# Shaping a minibinder against an SMI1/KNR4 family protein

The starting design is a helical minibinder of 82 residues with no reliably predicted position on its target, an SMI1/KNR4 family protein from Bacilli.

Target sequence: MWMNFISKISEIEEKYGDSVNSGVPNTVFSALMKKHNVWPNNEVMGDYKRFLSQVNGIDFNGFILYGISQKTNPDIIDEDVYDIFEMNIIWHEESSNNSYFFLGESGMSWYVYDTFDRVYKELDLPSGDLVNKYSTLDDLLESVLKTALN

Starting binder: GISEREKEIVKRIRKAVRRGKLQLALYNFMVKKFRSLAEKFPEEIKKELLEKIEKLESLPDINSKESLEIIEEIFDIILENA

Structure prediction before any mutation:
């Protein structure tokens, strides 16, 4: 389960005087749920909420999983978070990306939900070619975090 | 010049770049955007932008102090002359 990988990352970060972000508070989730037109669907929103409840994004070993920044909700105190909505606005400047909901990135890949195929994917940087498919967010997170831990 | 929408996207990219260690995906996207936007400025501004972009691309470490300073200079030029 990918939560065990979050715990391992937290242990490593603490060893070097750093920490993983805490989970996003429930009050922030209420505001996020009111943003009806920014989510691909309720399943993705619910799965991502579960991730955010454990950790507000990840930036570890060159692997980034997006979170919620102060830009999206002023109650967020975390400063070093790649905001999921801001990053999607940026990536969607390229029209070929419009069908994807971006969840993260690394030096070699984007991690997305494909709204047409209704599956999670790893896409090659910079080609956008398919590298892997995942039926659930849990499977994507497990793959990414396991790789980030080597 | 550039449109208000283009200014907003440039500001969003700048903020994303400032978050921490610059990742290759965002770097490549940013440089491509810089080159595209440079074409929209008068020749003197365009020449200055392209020279800085070429200098930036010559640097081996995209996260070096020199790289990050040039990136900030390019953002300043684009937004001041928008």
């Amino acid at each position: 389960m990918w939560m065990n990988f979050i715990s391992k990352i937290s242990e490593i970060e603490e060893k070097y005087g750093d920490s993983v972000n805490s989970g996003v508070p429930n009050t922030v989730f209420s505001a996020l749920m009111k943003k009806h037109n920014v989510w691909p669907n309720n399943e993705v929103m619910g799965d991502y909420k579960r991730f955010l409840s454990q950790v507000n994004g990840i930036d570890f070993n060159g692997f980034i999983l997006y979170g919620i920044s102060q830009k999206t909700n002023p109650d967020i105190i975390d400063e070093d978070v790649y905001d999921i909505f801001e990053m999607n606005i940026i990536w969607h400047e390229e029209s070929s990306n419009n069908s994807y909901f971006f969840l993260g990135e690394s030096g070699m890949s984007w991690y997305v939900y494909d709204t047409f195929d209704r599956v999670y994917k790893e896409l090659d940087l910079p080609s956008g070619d398919l590298v892997n498919k995942y039926s659930t967010l849990d499977d994507l997170l497990e793959s990414v975090l396991k790789t980030a831990l080597n | 010049g550039i449109s208000e929408r283009e200014k907003e996207i440039v500001k969003r990219i700048r903020k994303a770049v400032r978050r921490g260690k610059l990742q290759l995906a965002l770097y490549n996207f940013m440089v491509k955007k810089f080159r595209s936007l440079a074409e929209k400025f008068p020749e003197e501004i365009k020449k200055e932008l392209l020279e800085k972009i070429e200098k930036l691309e010559s640097l081996p470490d995209i996260n070096s102090k020199e790289s990050l300073e040039i990136i900030e200079e390019i953002f300043d030029i684009i937004l001041e002359n928008a």

Every statement about binding here comes from a computed assessment of a modelled structure, and nothing is measured. Each round makes substitutions in the parent sequence, the best binder so far. Target residues are marked as such, and all others belong to the binder.

## 1. What do tryptophan in place of Lys15, methionine in place of Leu26 and asparagine in place of Phe29 do?

Predicted affinity decreases, and the starting design stays. Helix 1 loses a charge at position 15 and helix 2 an aromatic ring at 29, but neither design docks clearly enough for contacts to explain the result.

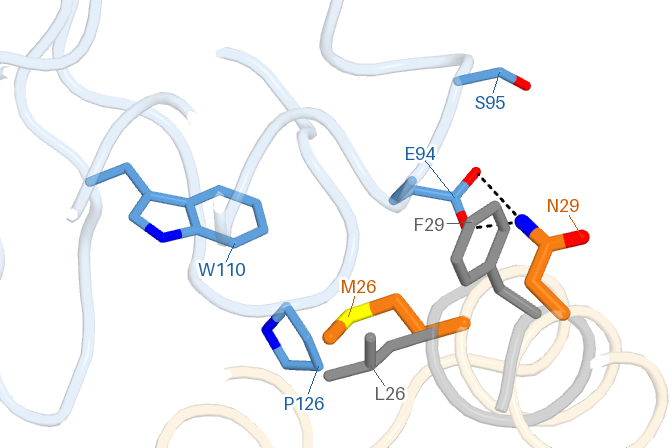
Asn29 and Met26 near target Glu94, Ser95, Trp110 and Pro126, with the old binder overlaid on the new pose (old side chains gray, new orange, target blue). Throughout, dashed lines are the polar contacts of just the one model drawn; the text goes by what most predictions agree on, which may be fewer bonds.

## 2. What about glutamate in place of Ala25, phenylalanine in place of Leu26 and leucine in place of Lys32?

This variant comes out behind in the prediction and is dropped. All three substitutions lie in helix 2. The binder's placement is still uncertain, so the cause is unknown.

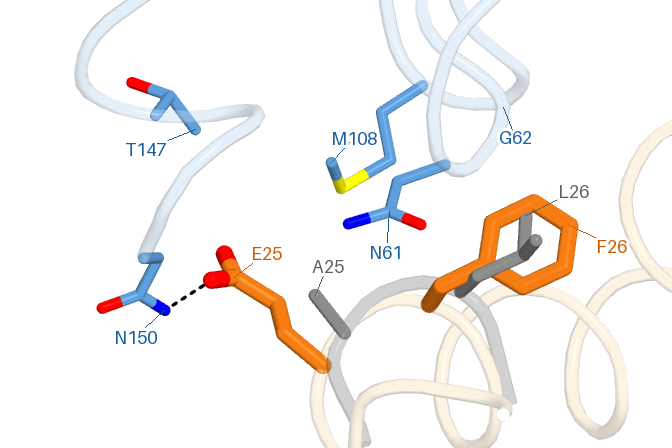
Glu25 and Phe26 near target Asn61, Gly62 and Met108, with the old binder overlaid on the new pose.

## 3. How do arginine in place of Gln23 and valine in place of Asn28 fare?

Predicted binding is improved, and both enter the parent sequence. The binder now settles into a defined position. Arg23, in the loop before helix 2, forms a salt bridge with target Glu105 and lies against target Ile64 and Tyr82. In helix 2, Val28 meets target Leu125 and Pro126. A long, positive side chain suits the mixed acidic and nonpolar site, and valine suits the hydrophobic one, so either could be responsible.

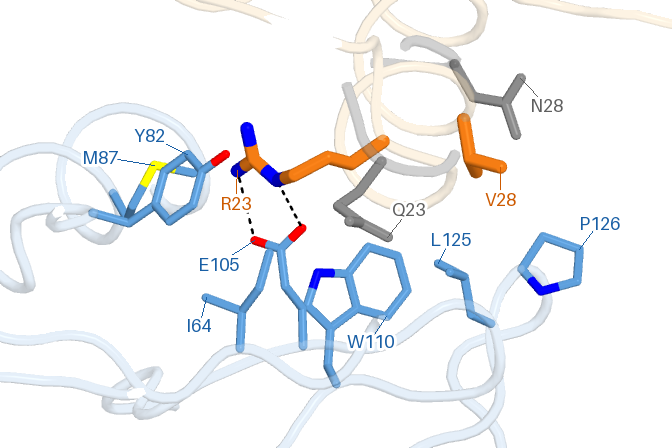
The changes to Arg23 and Val28, with target Ile64, Tyr82, Glu105, Leu125 and Pro126.

## 4. What follows from glutamine in place of Arg5, lysine in place of Arg23 and leucine in place of Phe29?

The predicted loss is large, and the set is discarded. The binder no longer docks reliably. In the parent, Arg5 of helix 1 only grazes target Glu93, while Phe29 covers target Ile90, Trp91, Glu93 and Glu94. Leucine may be too small to replace that ring, and lysine keeps the charge of Arg23 without its broad hydrogen-bonding tip.

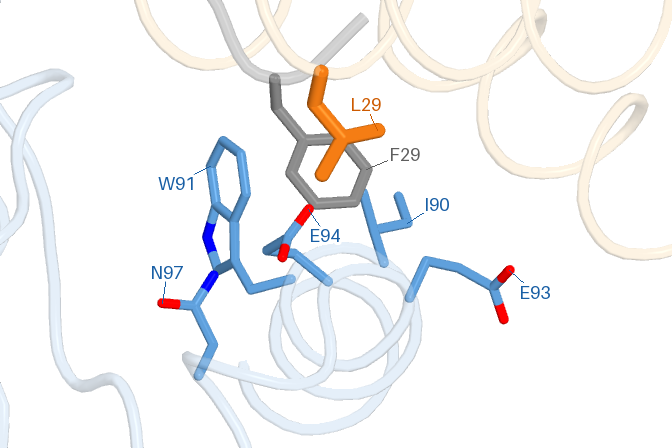
Leucine in place of Phe29, with target Ile90, Trp91, Glu93 and Glu94.

## 5. What happens with histidine in place of Arg19, valine in place of Ala25 and aspartate in place of Phe29?

Predicted affinity decreases sharply, so the parent stays. There, Arg19 of helix 1 hydrogen-bonds to the backbone of target Val81, and Ala25 nestles among target Trp91, Glu105, Trp110 and Leu125. The variant has no dependable placement. Valine may crowd alanine's site, and aspartate would bring a negative charge to a hydrophobic patch edged with glutamates.

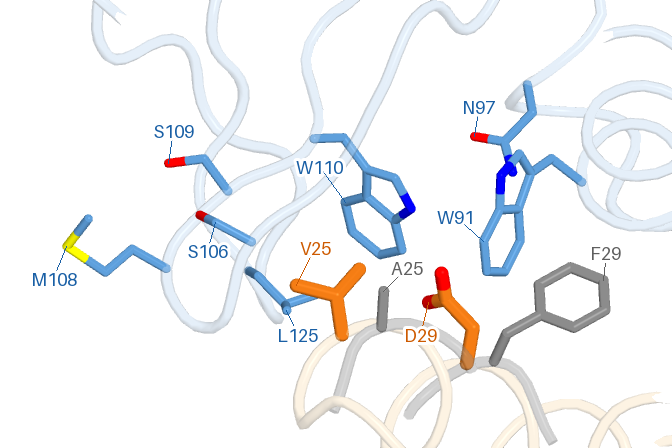
Asp29 and Val25 overlaid on the parent's pose, near target Trp91, Trp110 and Leu125.

## 6. How about leucine in place of Arg23 and tryptophan in place of Leu26?

The pair comes out far behind in the prediction and is set aside. Docking becomes uncertain. Leucine cannot keep the salt bridge to target Glu105, and tryptophan may be too bulky where Leu26 rests against target Trp91.

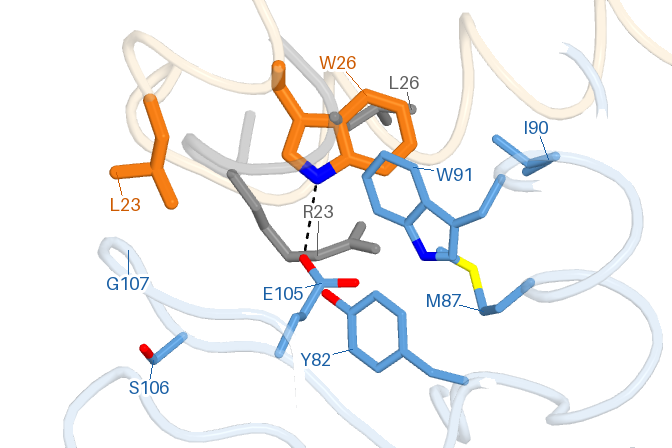
The changes to Trp26 and Leu23, with target Tyr82, Trp91 and Glu105.

## 7. What comes of methionine in place of Gly1, leucine in place of Ile9 and methionine in place of Ala38?

Predicted binding is greatly reduced, and none is kept. Gly1 at the chain's start and Ala38 in helix 2 have no lasting target contact, whereas Ile9 in helix 1 leans on target Glu93. These contacts do not explain why the binder loses its defined position.

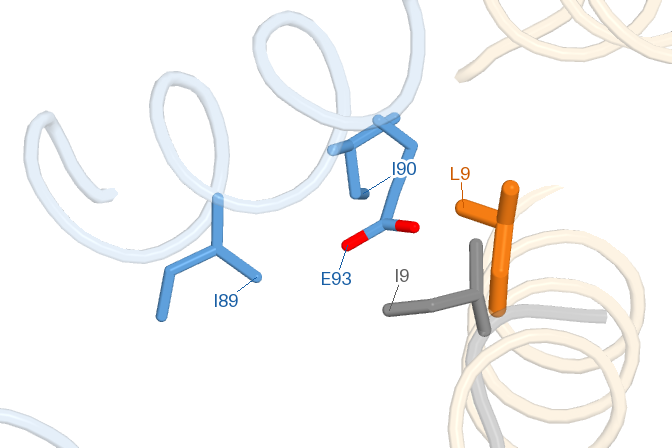
Leucine in place of Ile9, overlaid on the parent's pose beside target Ile89, Ile90 and Glu93.

## 8. What do asparagine in place of Arg5, phenylalanine in place of Ala25 and asparagine in place of Lys33 bring?

They bring a large predicted loss and are dropped. Arg5 and Lys33, the latter in helix 2, only brush target Glu93. Ala25 is closely surrounded, so a ring that cannot fit is a plausible cause, though the variant's placement is too uncertain to confirm it.

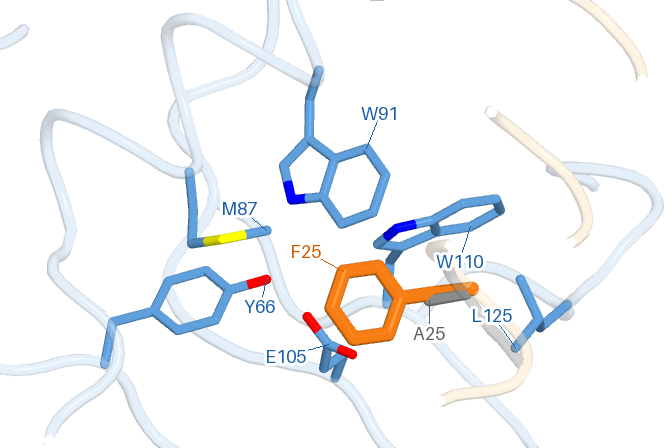
Phenylalanine in place of Ala25, overlaid on the parent's pose among target Trp91, Glu105, Trp110 and Leu125.

## 9. What does leucine in place of Ala16 do?

Predicted affinity increases, and Leu16 is carried forward. From helix 1, alanine scarcely reaches target Ile90, but leucine fits against target Tyr82, Met87 and Ile90. Filling this hydrophobic space apparently outweighs the contacts lost between Val28 and target Leu125, and between Phe29 and target Glu93 and Glu94.

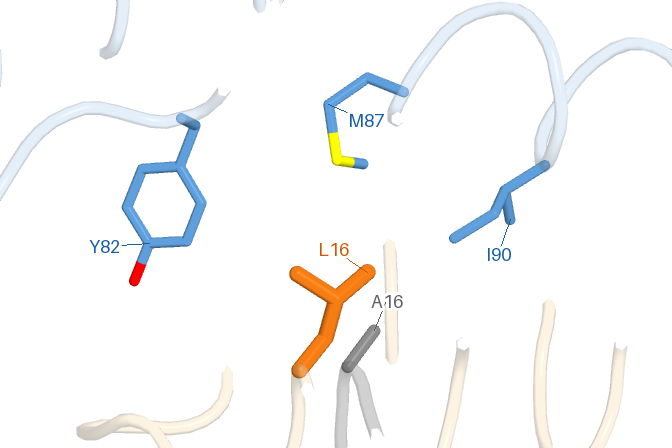
Leucine in place of Ala16, with target Tyr82, Met87 and Ile90.

## 10. How do leucine in place of Ile9 and serine in place of Val28 fare?

Predicted binding is reduced, leaving the parent as it is. Leu9 meets target Glu93 as isoleucine does, and Phe29 regains that residue too. Ser28, however, keeps little of valine's contact with target Pro126, which makes the smaller, polar side chain the likelier cause.

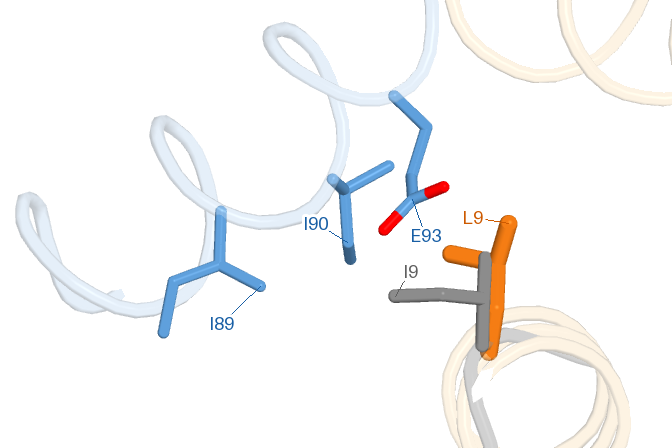
Leucine in place of Ile9, with target Ile89, Ile90 and Glu93.

## 11. What happens with glutamine in place of both Glu6 and Lys33?

The variant comes out ahead in the prediction and becomes the parent. In helix 1, Glu6 has no persistent contact, while Gln6 grazes target Glu93. Gln33 brushes target Glu94 as well as Glu93. Such light contacts explain little, although removing a negative charge near this acidic patch may help.

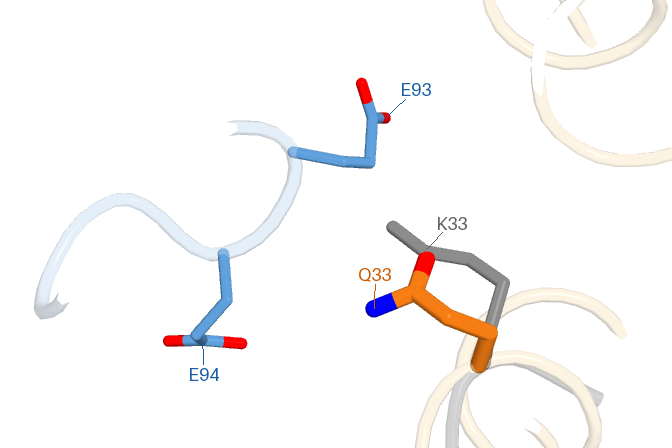
Glutamine in place of Lys33, with target Glu93 and Glu94.

## 12. What about threonine in place of Ile9, alanine in place of Arg19 and leucine in place of Gln33?

The predicted gain is large, and all three are kept. Thr9 stays against target Glu93 and adds a hydrogen bond to it, which isoleucine's side chain cannot make. Leu33 only skims that glutamate.

Ala19 gives up arginine's hydrogen bonds to the target backbone at Asp80 and Val81, while Lys21 in the loop gains bonds to the target backbone at Glu79 and Val81. Arg5 also bonds to the backbone of target His92. Meanwhile Arg23 loses target Tyr82 and Glu105, and Ala25 loses target Trp110. The new hydrogen bonds may drive the gain, but no single substitution can be credited.

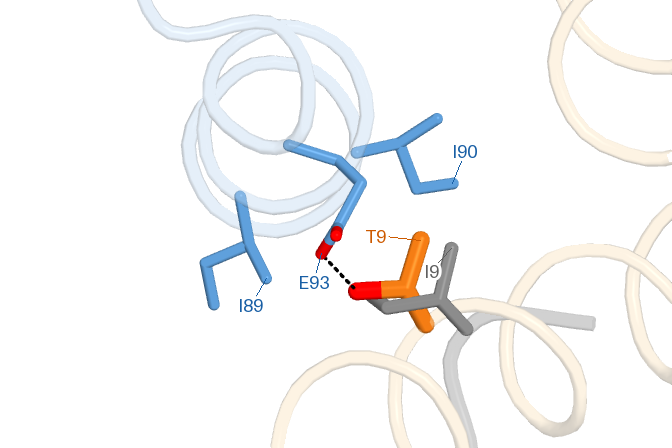
Threonine in place of Ile9, with target Ile89, Ile90 and Glu93.

## 13. What follows from aspartate in place of Gln6, isoleucine in place of Thr9 and phenylalanine in place of Val28?

Predicted affinity decreases, and the parent stands. Target Glu93 now faces a like charge in Asp6, and it loses both the hydrogen bond from Thr9 and a salt bridge with Arg5. Ile9 adds contact with target Ile89, and Phe28 with target Leu125, but this packing seems not to repay the polar losses.

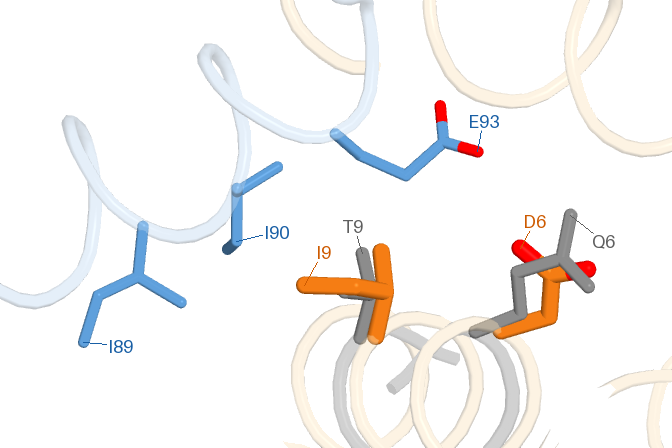
The changes to Ile9 and Asp6, with target Ile89, Ile90 and Glu93.

## 14. What do glutamine in place of Arg5, asparagine in place of Lys15 and lysine in place of Ser36 do?

Predicted binding is improved, making this the parent sequence. Gln5 gives up arginine's bonds to target His92 and Glu93, keeping only a light touch on the glutamate. Asn15 removes a positive charge near target Lys71, and Lys36 in helix 2 places one at the fringe of target Glu93 and Glu94. Both plausibly improve the charge match. Helix 2 also gains packing, with Leu24 and Val28 against target Leu125 and Ala25 against target Trp110.

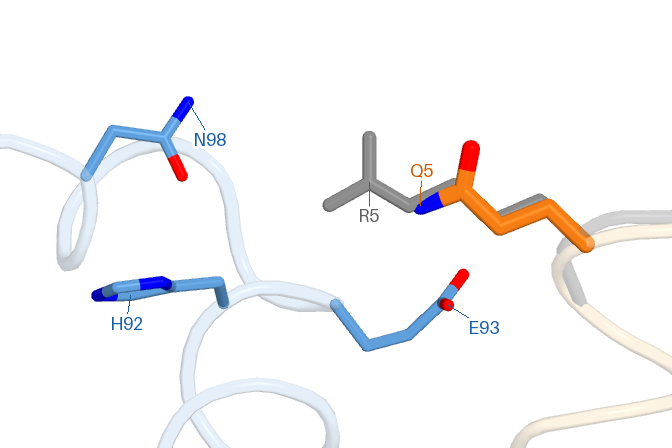
Glutamine in place of Arg5, with target His92, Glu93 and Asn98.

## 15. How about threonine in place of Ser3, arginine in place of Ala19 and methionine in place of Ile62?

Predicted binding is essentially unchanged, so the parent is retained. Loop positions 3 and 62 hold no contact with the target before or after. Arg19 merely grazes target Lys71 and Glu79 without recovering its earlier hydrogen bonds, which suggests that this position now matters little.

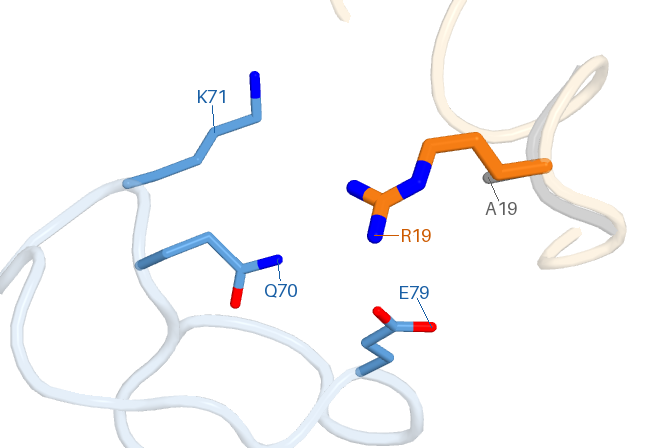
Arginine in place of Ala19, with target Gln70, Lys71 and Glu79.

## 16. What does arginine in place of Gln5 do alone?

It comes out behind in the prediction, and Gln5 stays. Arginine regains its hydrogen bond to the backbone of target His92, but Leu16, Leu24 and Ala25 lose their packing against target Met87, Leu125 and Trp91, respectively. This reversal isolates a preference for glutamine, perhaps because the bond at the edge draws the binder off its hydrophobic seat.

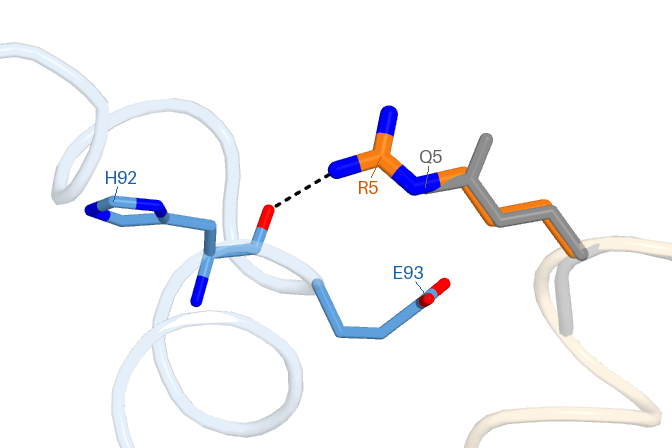
Arginine in place of Gln5, with target His92 and Glu93.

## 17. How do isoleucine in place of Leu24 and phenylalanine in place of Leu26 fare?

Predicted affinity decreases steeply, and both are rejected. Leu24 lies against target Gly107 and Leu125, whereas isoleucine, branched nearer the backbone, hardly reaches the glycine. Phe26 still meets target Trp91. Although Gln6 gains a hydrogen bond to target Glu93, Leu16 loses target Met87, and Lys21 loses bonds to target Glu79 and Tyr82. Side-chain shape in helix 2 thus seems to affect the wider fit.

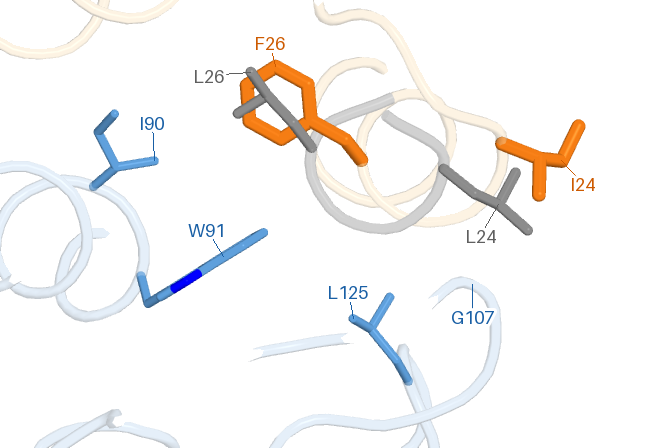
The changes to Phe26 and Ile24, with target Ile90, Trp91, Gly107 and Leu125.

## 18. What comes of threonine in place of Ser3 and serine in place of Glu44?

The variant comes out about level in the prediction and is not adopted. Neither position 3 in the opening loop nor position 44 in helix 3 engages the target in either design, which fits the outcome.

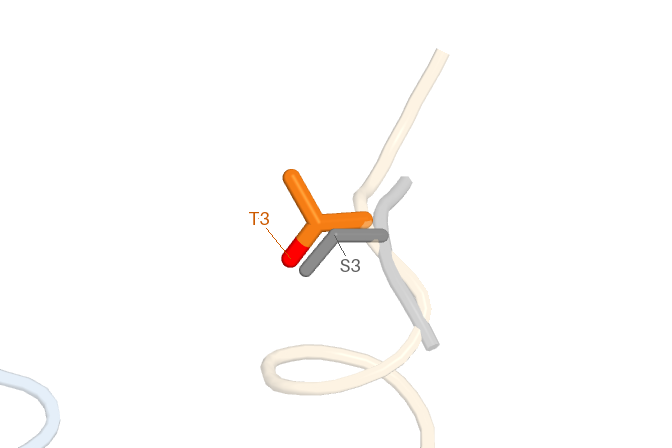
Threonine in place of Ser3, with no target residue near enough to draw.

## What this target wants from a binder

The best design is that of round 14, which comes out far ahead of the start in the prediction and has a confidently modelled interface. It carries Gln5, Gln6, Thr9, Asn15, Leu16, Ala19, Arg23, Val28, Leu33 and Lys36.

Final binder: GISEQQKETVKRIRNLVRAGKLRLALYVFMVKLFRKLAEKFPEEIKKELLEKIEKLESLPDINSKESLEIIEEIFDIILENA

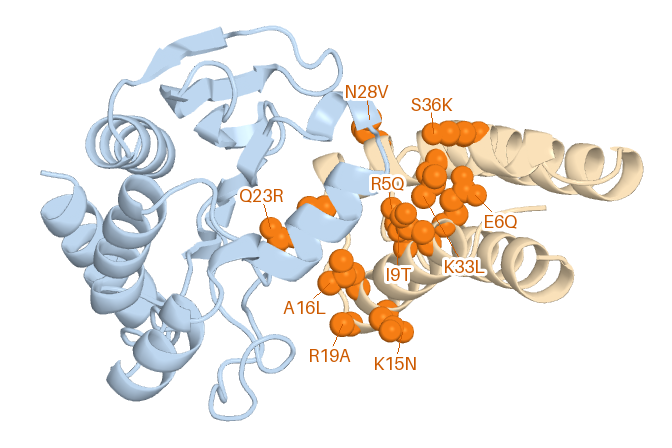
The whole final complex, with the target pale blue, the binder pale orange and side chains that differ from the start as orange spheres.

The predictions favor a closely fitted hydrophobic center. Ile13 and Leu16 meet target Ile90 and Met87, with leucine preferred to alanine at 16. Leu26 and the aromatic Phe29 cover target Trp91, while Leu24 and Val28 meet target Leu125. Position 25 appears to need a small side chain, with alanine fitting against target Trp91 and Trp110.

Around that center, they favor matched polar groups: the hydroxyl of Thr9 for target Glu93, Arg12 and Arg23 for salt bridges with target Glu86 and Asp59, and Lys21 for hydrogen bonds to the target loop at Glu79, Val81 and Tyr82. Positions 12, 13 and 21 are never varied, so their roles rest on modelled contacts alone.

The predictions argue against arginine at 5, despite its extra hydrogen bond. Less certainly, since these substitutions come in groups, they also disfavor acidic residues near target Glu93, a positive charge near target Lys71 at position 15, more bulk at 25 or 26, isoleucine at 24, serine at 28, and replacing Arg23 or Phe29.